# Designing a minibinder for an AsnC/Lrp ligand binding domain

The target is the transcription regulator AsnC/Lrp ligand binding domain-containing protein from candidate division MSBL1.

Target sequence: MSTETSVRVDKDTYREVGLKEIFEKVAGMEEVKNLATVTGPYDIIAWLEADDIEEITGPLVDKIRAFKGVRQTLTNVVVRSRNYRIS

Starting binder: HNYEVKVEKDSDKFVLIFYDKDRGMQINIPVDEDDIDEGLDLMKKILRSKYDEEFAEEVAKEFAEAVIKVLEQQ

A model of the two together, with the target as the first chain:
Amino acid sequence: MSTETSVRVDKDTYREVGLKEIFEKVAGMEEVKNLATVTGPYDIIAWLEADDIEEITGPLVDKIRAFKGVRQTLTNVVVRSRNYRIS
Amino acid sequence: HNYEVKVEKDSDKFVLIFYDKDRGMQINIPVDEDDIDEGLDLMKKILRSKYDEEFAEEVAKEFAEAVIKVLEQQ
Repeated sequence: MSTETSVRVDKDTYREVGLKEIFEKVAGMEEVKNLATVTGPYDIIAWLEADDIEEITGPLVDKIRAFKGVRQTLTNVVVRSRNYRIS
Repeated sequence: HNYEVKVEKDSDKFVLIFYDKDRGMQINIPVDEDDIDEGLDLMKKILRSKYDEEFAEEVAKEFAEAVIKVLEQQ
């Protein structure tokens, strides 16, 4: 079973830990399928995929939260999605 | 436990919101009205895995009560 989650990463202290360093660490995770830096109250948006939701909300989010400089995460659980093919 | 449980409603759209204040970790499950029970089950499953059965049972009751309260405001 597959689920998709958007994770927003907030760093209150990112001037002390480079945003680029955190971005690269998150991008290195196999389960992260898309990643972007953003403006607003969060700094990074990541798209995660795994077989089970517990894998995302458990160890994967915990791994992101453990990176130095990560303060908050917001996981939006995707209950229903639709992919459109671009032609 | 230092957490918040919230249910937000806009027409037939609901968001189940769990926020762990100690961890700075928030989980949102947005669902259509027809999928509320599936959303509640999914939230309970996540909380069981991340914490334990007793906590998940207690928080699931809080979510169910919050859903009822929001539905009664119509």

All structures and binding outcomes here are computed predictions, not measurements.

## G24N and K45R

Q: The starting binder is our first template, the design to beat. How do G24N and K45R change it?

A: The modelled interaction gets stronger. Asn24, in the binder's third strand, keeps glycine's backbone hydrogen bond to target Thr73 and adds packing on target Gln72, which loses its bond to binder Tyr19. Arg45, in the first helix, preserves lysine's salt bridge to target Glu54. Either replacement could be responsible, and both enter the template.

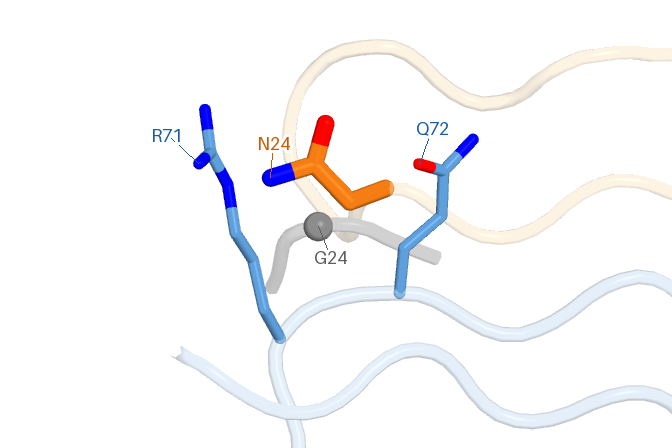
G24N beside target Arg71 and Gln72, with the old side chain gray, the new one orange and target residues blue. The close-ups each come from a single predicted structure, whose polar contacts are dashed; some don't hold up in repeat predictions, and the text doesn't count them.

## I29K and D35F

Q: What follows from I29K in the third strand and D35F in a loop?

A: Predicted binding weakens, so the template stays. Lys29 still touches target Val77 but brings charge to a nonpolar contact, while Phe35 gives up aspartate's hydrogen bond to target Ser81. Either could be costly.

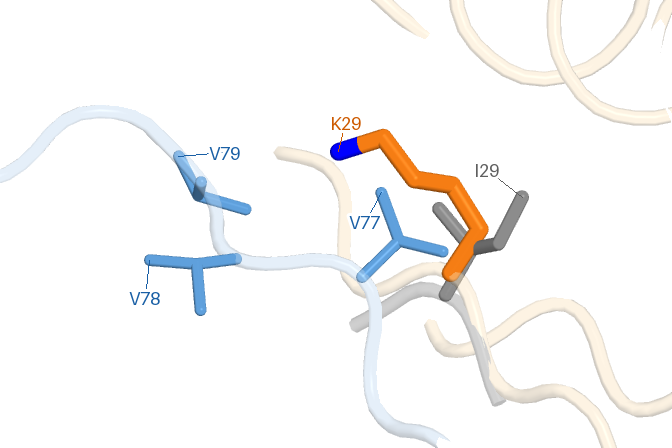
I29K with target Val77, Val78 and Val79.

## Q26M and P30K

Q: How do the strand replacements Q26M and P30K fare?

A: The modelled interaction is about the same, and neither is kept. Met26 repeats glutamine's backbone bonds to target Thr73 and Thr75 and its packing on Leu74. Unlike proline, Lys30 has a backbone NH; it pairs with target Val77 and Val79 and touches Val78, without evident benefit.

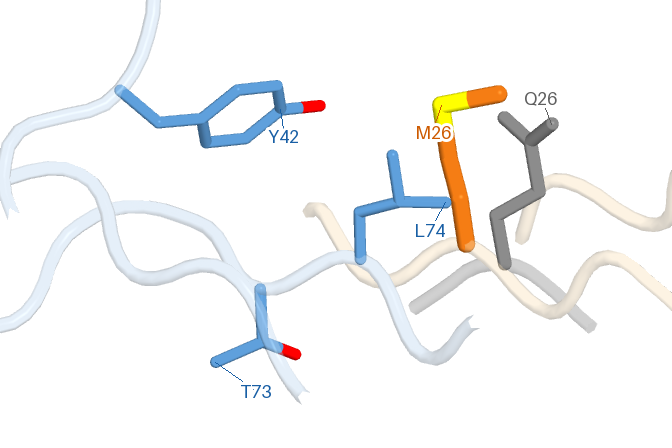
Q26M with target Tyr42, Thr73 and Leu74.

## Y19R and L42I

Q: What about Y19R in the second strand and L42I in the first helix?

A: Predicted strength holds level, and the template stands. Tyr19 only grazed target Gln72, and arginine finds no lasting partner. Position 42 trades target Ile53 for Val79, plausibly an even exchange of nonpolar contacts.

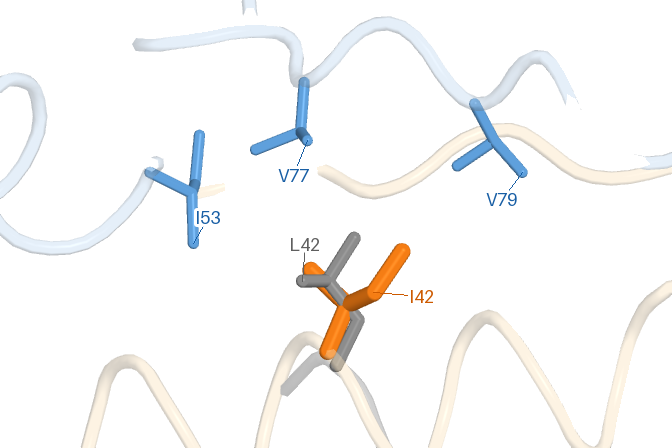
L42I with target Ile53, Val77 and Val79.

## I27F and D41K

Q: Where do I27F in the third strand and D41K in the first helix lead?

A: To a stronger modelled interaction, and both join the template. Ile27 scarcely reached target Thr75 and Val77, whereas the larger Phe27 rests against Thr57, Val61 and Thr75, spanning the target's helix and strand. Binder Leu42 gains target Val77 and Val79, and binder Asp35 forms a salt bridge with target Arg80. Position 41 has no steady contact either way, so the ring is the likelier cause, though it is not tested alone.

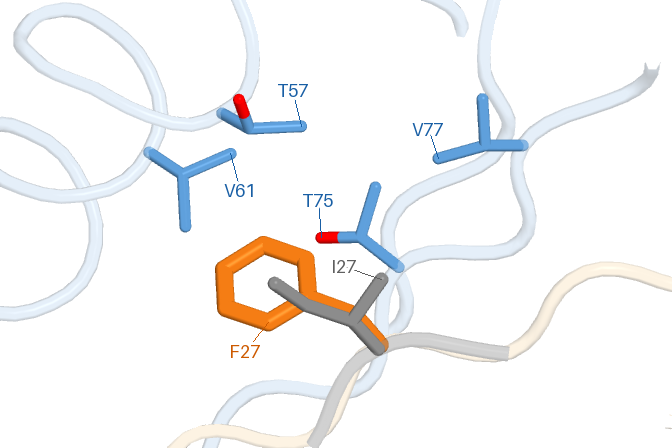
I27F with target Thr57, Val61, Thr75 and Val77.

## I46V and E65D

Q: What happens when I46V and E65D shorten two helical side chains?

A: The modelled interaction gets weaker, and both are dropped. Binder Ile46 touches target Ile53, Thr57 and Val77; valine, one carbon smaller, reaches only Thr57. Position 65 has no steady target contact, which points toward lost hydrophobic packing.

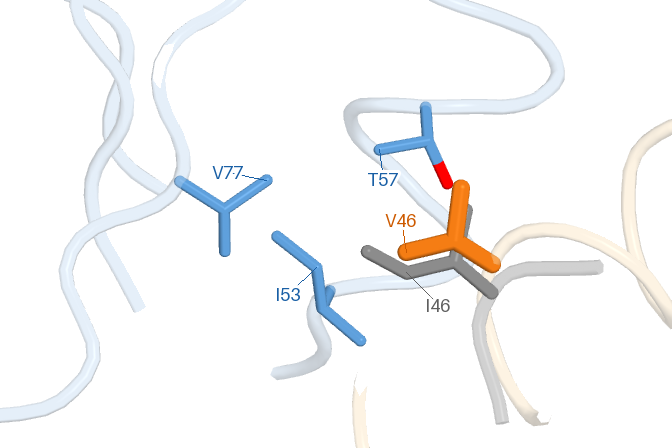
I46V with target Ile53, Thr57 and Val77.

## N28Y and K50W

Q: How does the binder take two aromatic replacements, N28Y and K50W?

A: Predicted binding is far weaker; the template remains. Tyr28 retains asparagine's packing on target Leu74 and Asn76 and its backbone bonds to Thr75 and Val77. Trp50 spreads over target Thr57, Gly58, Val61 and Asp62 but forfeits lysine's salt bridge to Asp62. Binder Leu42 and Ile46 both lose target Val77, suggesting that the added bulk disturbs the fit.

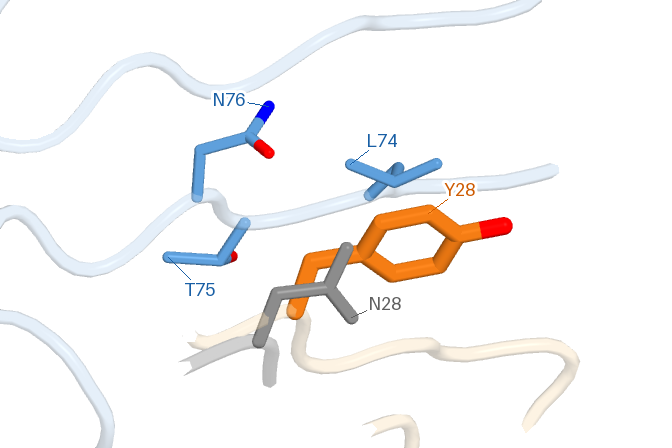
N28Y with target Leu74, Thr75 and Asn76.

## D35V and K50Q

Q: What is the effect of removing two charges with D35V and K50Q?

A: Little changes in the modelled interaction, and neither is adopted. Val35 loses the salt bridge to target Arg80. Gln50 keeps a hydrogen bond to target Thr57's backbone, adds one to Gly58's, and exchanges the Asp62 salt bridge for a hydrogen bond, which may compensate.

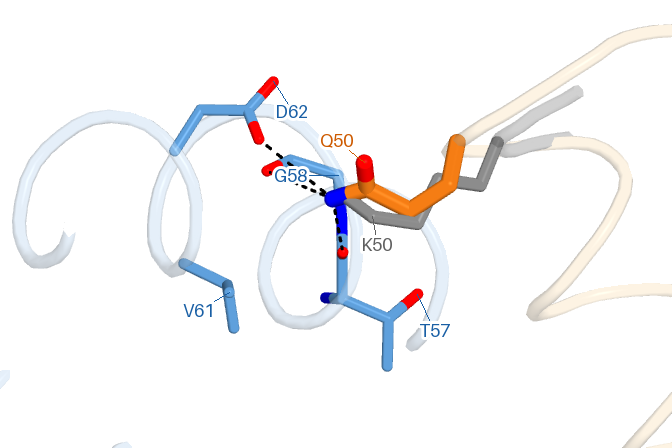
K50Q with target Thr57, Gly58, Val61 and Asp62.

## I46V and D52S

Q: How does I46V do alongside the loop replacement D52S?

A: Modelled binding weakens, leaving the template in place. Val46 again misses target Ile53 and Val77, while binder position 52 has no steady contact before or after. Suspicion of the valine grows.

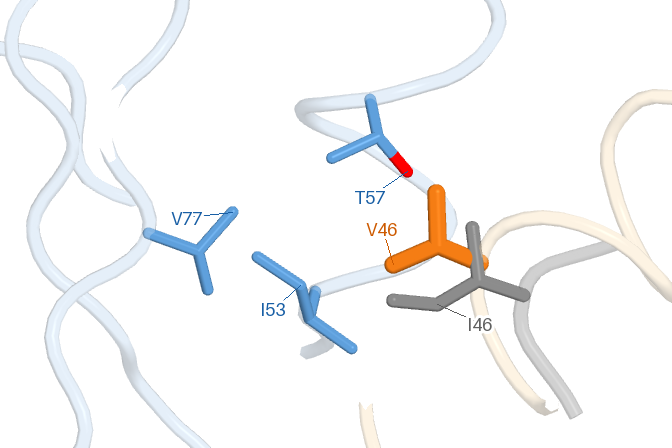
I46V with target Ile53, Thr57 and Val77.

## K50Q and V70I

Q: And K50Q with V70I, in the second helix?

A: Predicted strength is essentially unchanged, as is the template. Gln50 again bonds to target Thr57, Gly58 and Asp62, apparently standing in for lysine. Neither residue at binder position 70 engages the target.

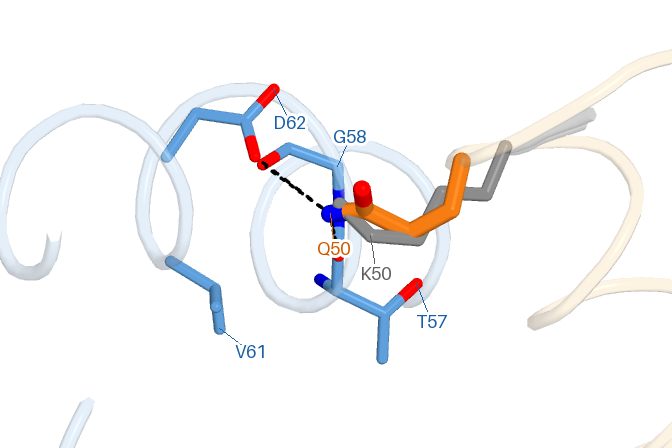
K50Q with target Thr57, Gly58, Val61 and Asp62.

## I29V and I46V

Q: What comes of trimming two isoleucines with I29V and I46V?

A: A weaker modelled interaction, so neither carries forward. Val29 maintains contact with target Val77, but Val46 loses both it and Ile53. Binder Asp35 also parts from target Arg80. The pattern at position 46 could explain this without any harm from Val29.

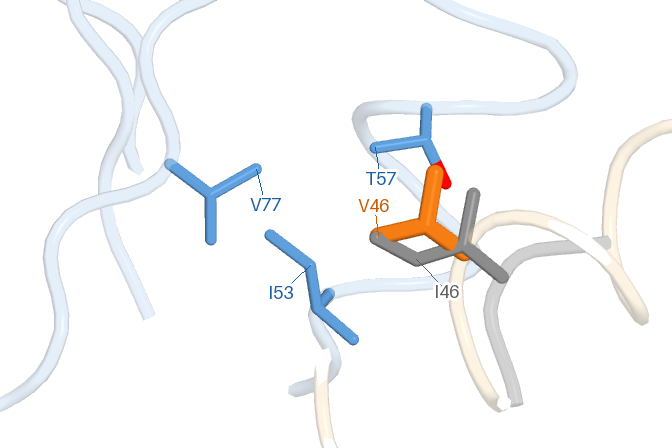
I46V with target Ile53, Thr57 and Val77.

## F27P and G39S

Q: What do F27P in the strand and G39S in the first helix produce?

A: The modelled interaction is far weaker, with no reliable placement of the binder, and both are discarded. Proline removes the ring that lay on target Thr57, Val61 and Thr75 and may distort the pairing strand. Serine adds bulk where Gly39 brushed target Val79. Without a dependable structure, these explanations are tentative.

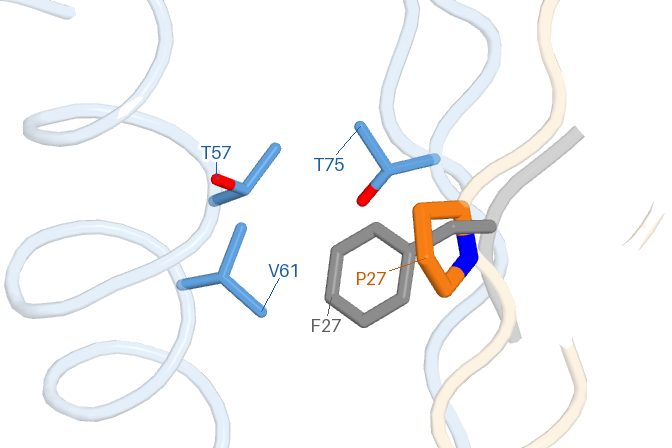
F27P with target Thr57, Val61 and Thr75.

## N28Y and S49K

Q: How does N28Y fare with the helix replacement S49K?

A: Predicted binding drops sharply, and the template stays. Tyr28 keeps asparagine's contacts, and Lys49 touches target Glu54 as serine did. Binder Met25 loses target Val61, but the contacts hardly explain so large a fall. Tyr28, shared with the K50W design, is the natural suspect.

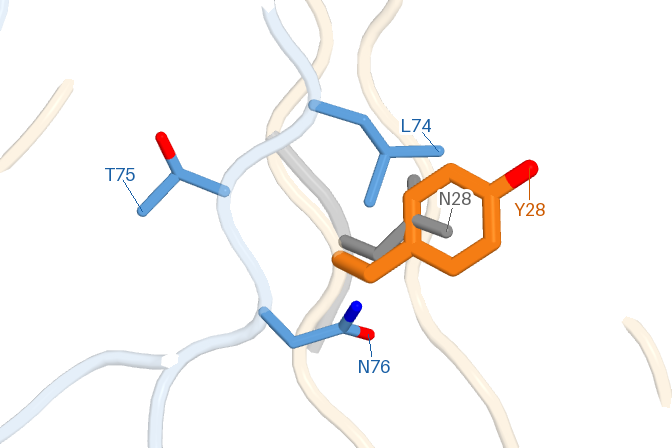
N28Y with target Leu74, Thr75 and Asn76.

## K69E and E72K

Q: Does swapping charges in the second helix, with K69E and E72K, matter?

A: The modelled interaction is much the same, and the swap is not kept. Neither binder position has a steady target contact before or after, and net charge is preserved.

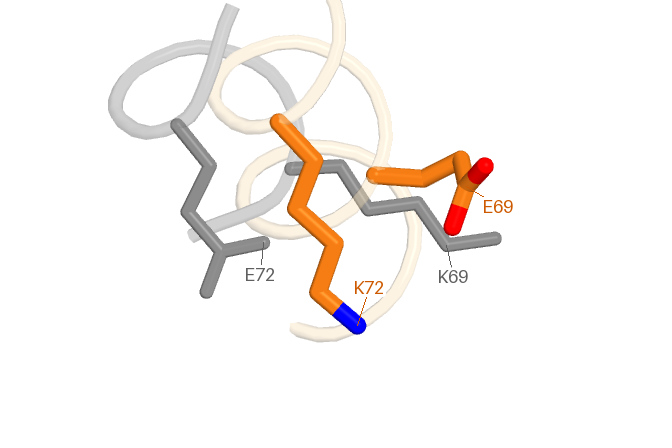
K69E and E72K, with no target residue close enough to draw.

## F14W and K50Q

Q: What results from F14W, in the second strand, together with K50Q?

A: Predicted binding is comparable, and the template stands. Binder position 14 stays out of the interface. Gln50 repeats its bonds to target Thr57, Gly58 and Asp62, further suggesting that this position needs no positive charge.

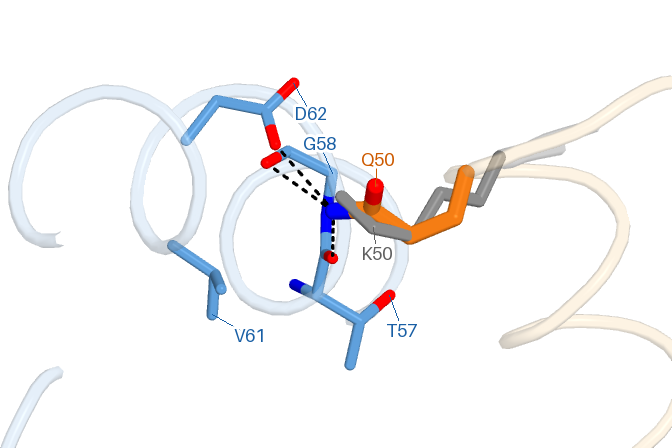
K50Q with target Thr57, Gly58, Val61 and Asp62.

## I29R and I46W

Q: How do the larger side chains of I29R and I46W perform?

A: Modelled binding becomes far weaker, with no trustworthy arrangement of the complex, so both are dropped. Both isoleucines lay against target Val77. Arginine would bring charge there, and tryptophan may overfill the space beside target Ile53 and Thr57; their effects cannot be separated.

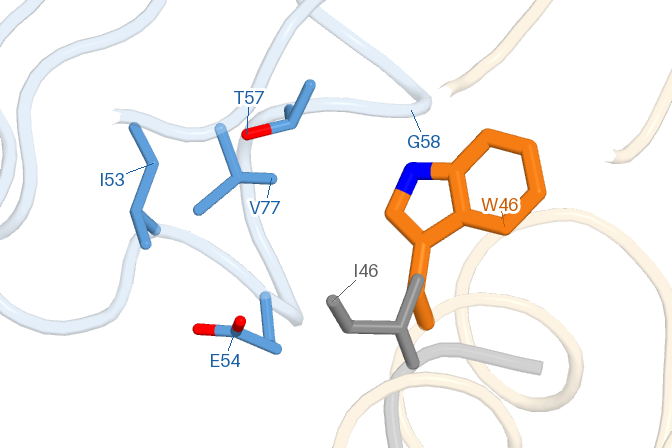
I46W with target Ile53, Glu54, Thr57, Gly58 and Val77.

## N24D and I46K

Q: What happens when N24D and I46K introduce charges?

A: The predicted interaction weakens greatly, and the binder's position becomes uncertain. Lys46 would put a charge where isoleucine met target Ile53, Thr57 and Val77, probably a poor match. Asp24, replacing the asparagine against target Gln72, may also contribute. The template is retained.

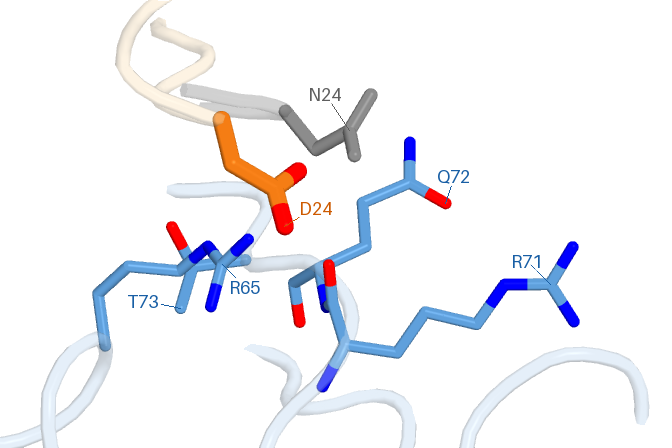
N24D, laid onto the template's pose, with target Arg65, Arg71, Gln72 and Thr73.

## P30F and I46V

Q: What does P30F do in combination with I46V?

A: The modelled interaction gets weaker, and neither is kept. Where proline skimmed target Val77, Phe30 makes backbone bonds to Val77 and Val79 and touches Asn76 and Val78. Yet Val46 again loses target Ile53 and Val77, and binder Leu42 loses Val77 and Val79. The new strand contacts apparently cannot offset this.

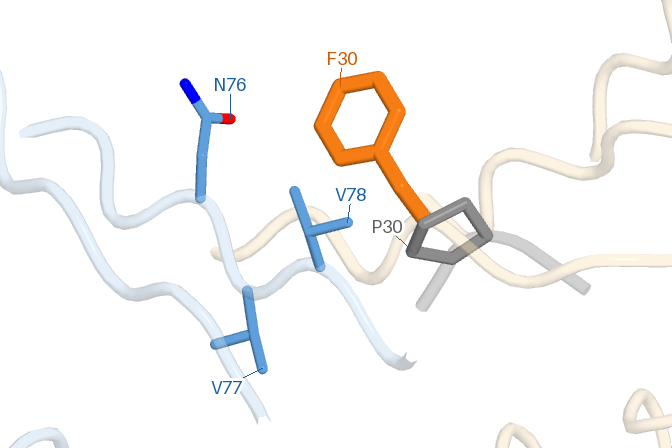
P30F with target Asn76, Val77 and Val78.

## F27L and I29Y

Q: What if F27L and I29Y move the aromatic ring along the strand?

A: Predicted binding is much weaker, and the template stays. Leu27 touches only target Thr75, giving up Thr57 and Val61. Tyr29 still meets target Val77, but binder Val31, Asp35 and Leu42 lose target Val79, Arg80 and Val77, respectively. Both a gap at 27 and crowding at 29 are plausible.

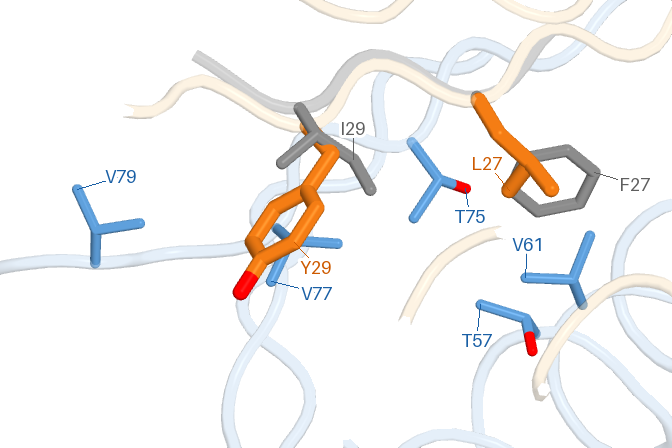
F27L and I29Y with target Thr57, Val61, Thr75, Val77 and Val79.

## What this target wants from a binder

The best design carries G24N, K45R, I27F and D41K. Its modelled interaction is far stronger than the starting binder's, and its interface is confidently predicted.

Final binder: HNYEVKVEKDSDKFVLIFYDKDRNMQFNIPVDEDDIDEGLKLMKRILRSKYDEEFAEEVAKEFAEAVIKVLEQQ

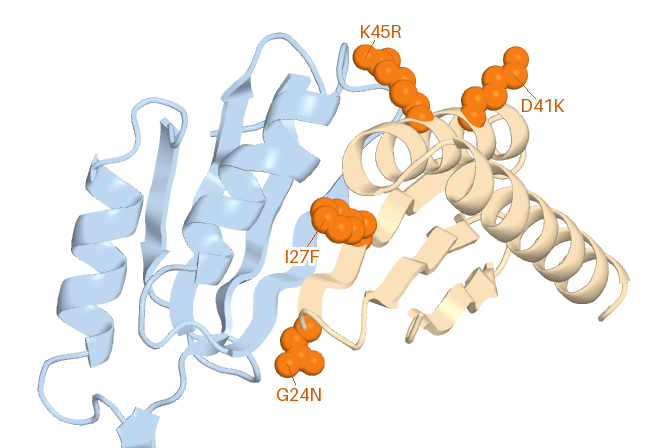
The final complex, with target pale blue, binder pale orange and side chains changed from the start as orange spheres.

The predictions favor a binder strand whose positions 24, 26 and 28 pair through the backbone with target Thr73, Thr75 and Val77. Beside it, they favor closely fitted hydrophobic side chains: Phe27 on target Thr57, Val61 and Thr75, Ile46 on Ile53, Thr57 and Val77, and support from binder Met25, Ile29, Val31 and Leu42.

Polar residues suit the rim: Asn24 against target Gln72, a positive residue at 45 for target Glu54, and lysine or glutamine at 50 for target Asp62. The salt bridge from binder Asp35 appears dispensable.

Although replacements were always tested in pairs, the predictions argue against valine, tryptophan or lysine at binder position 46, proline or leucine at 27, tyrosine at 28, and charged or bulky residues at 29.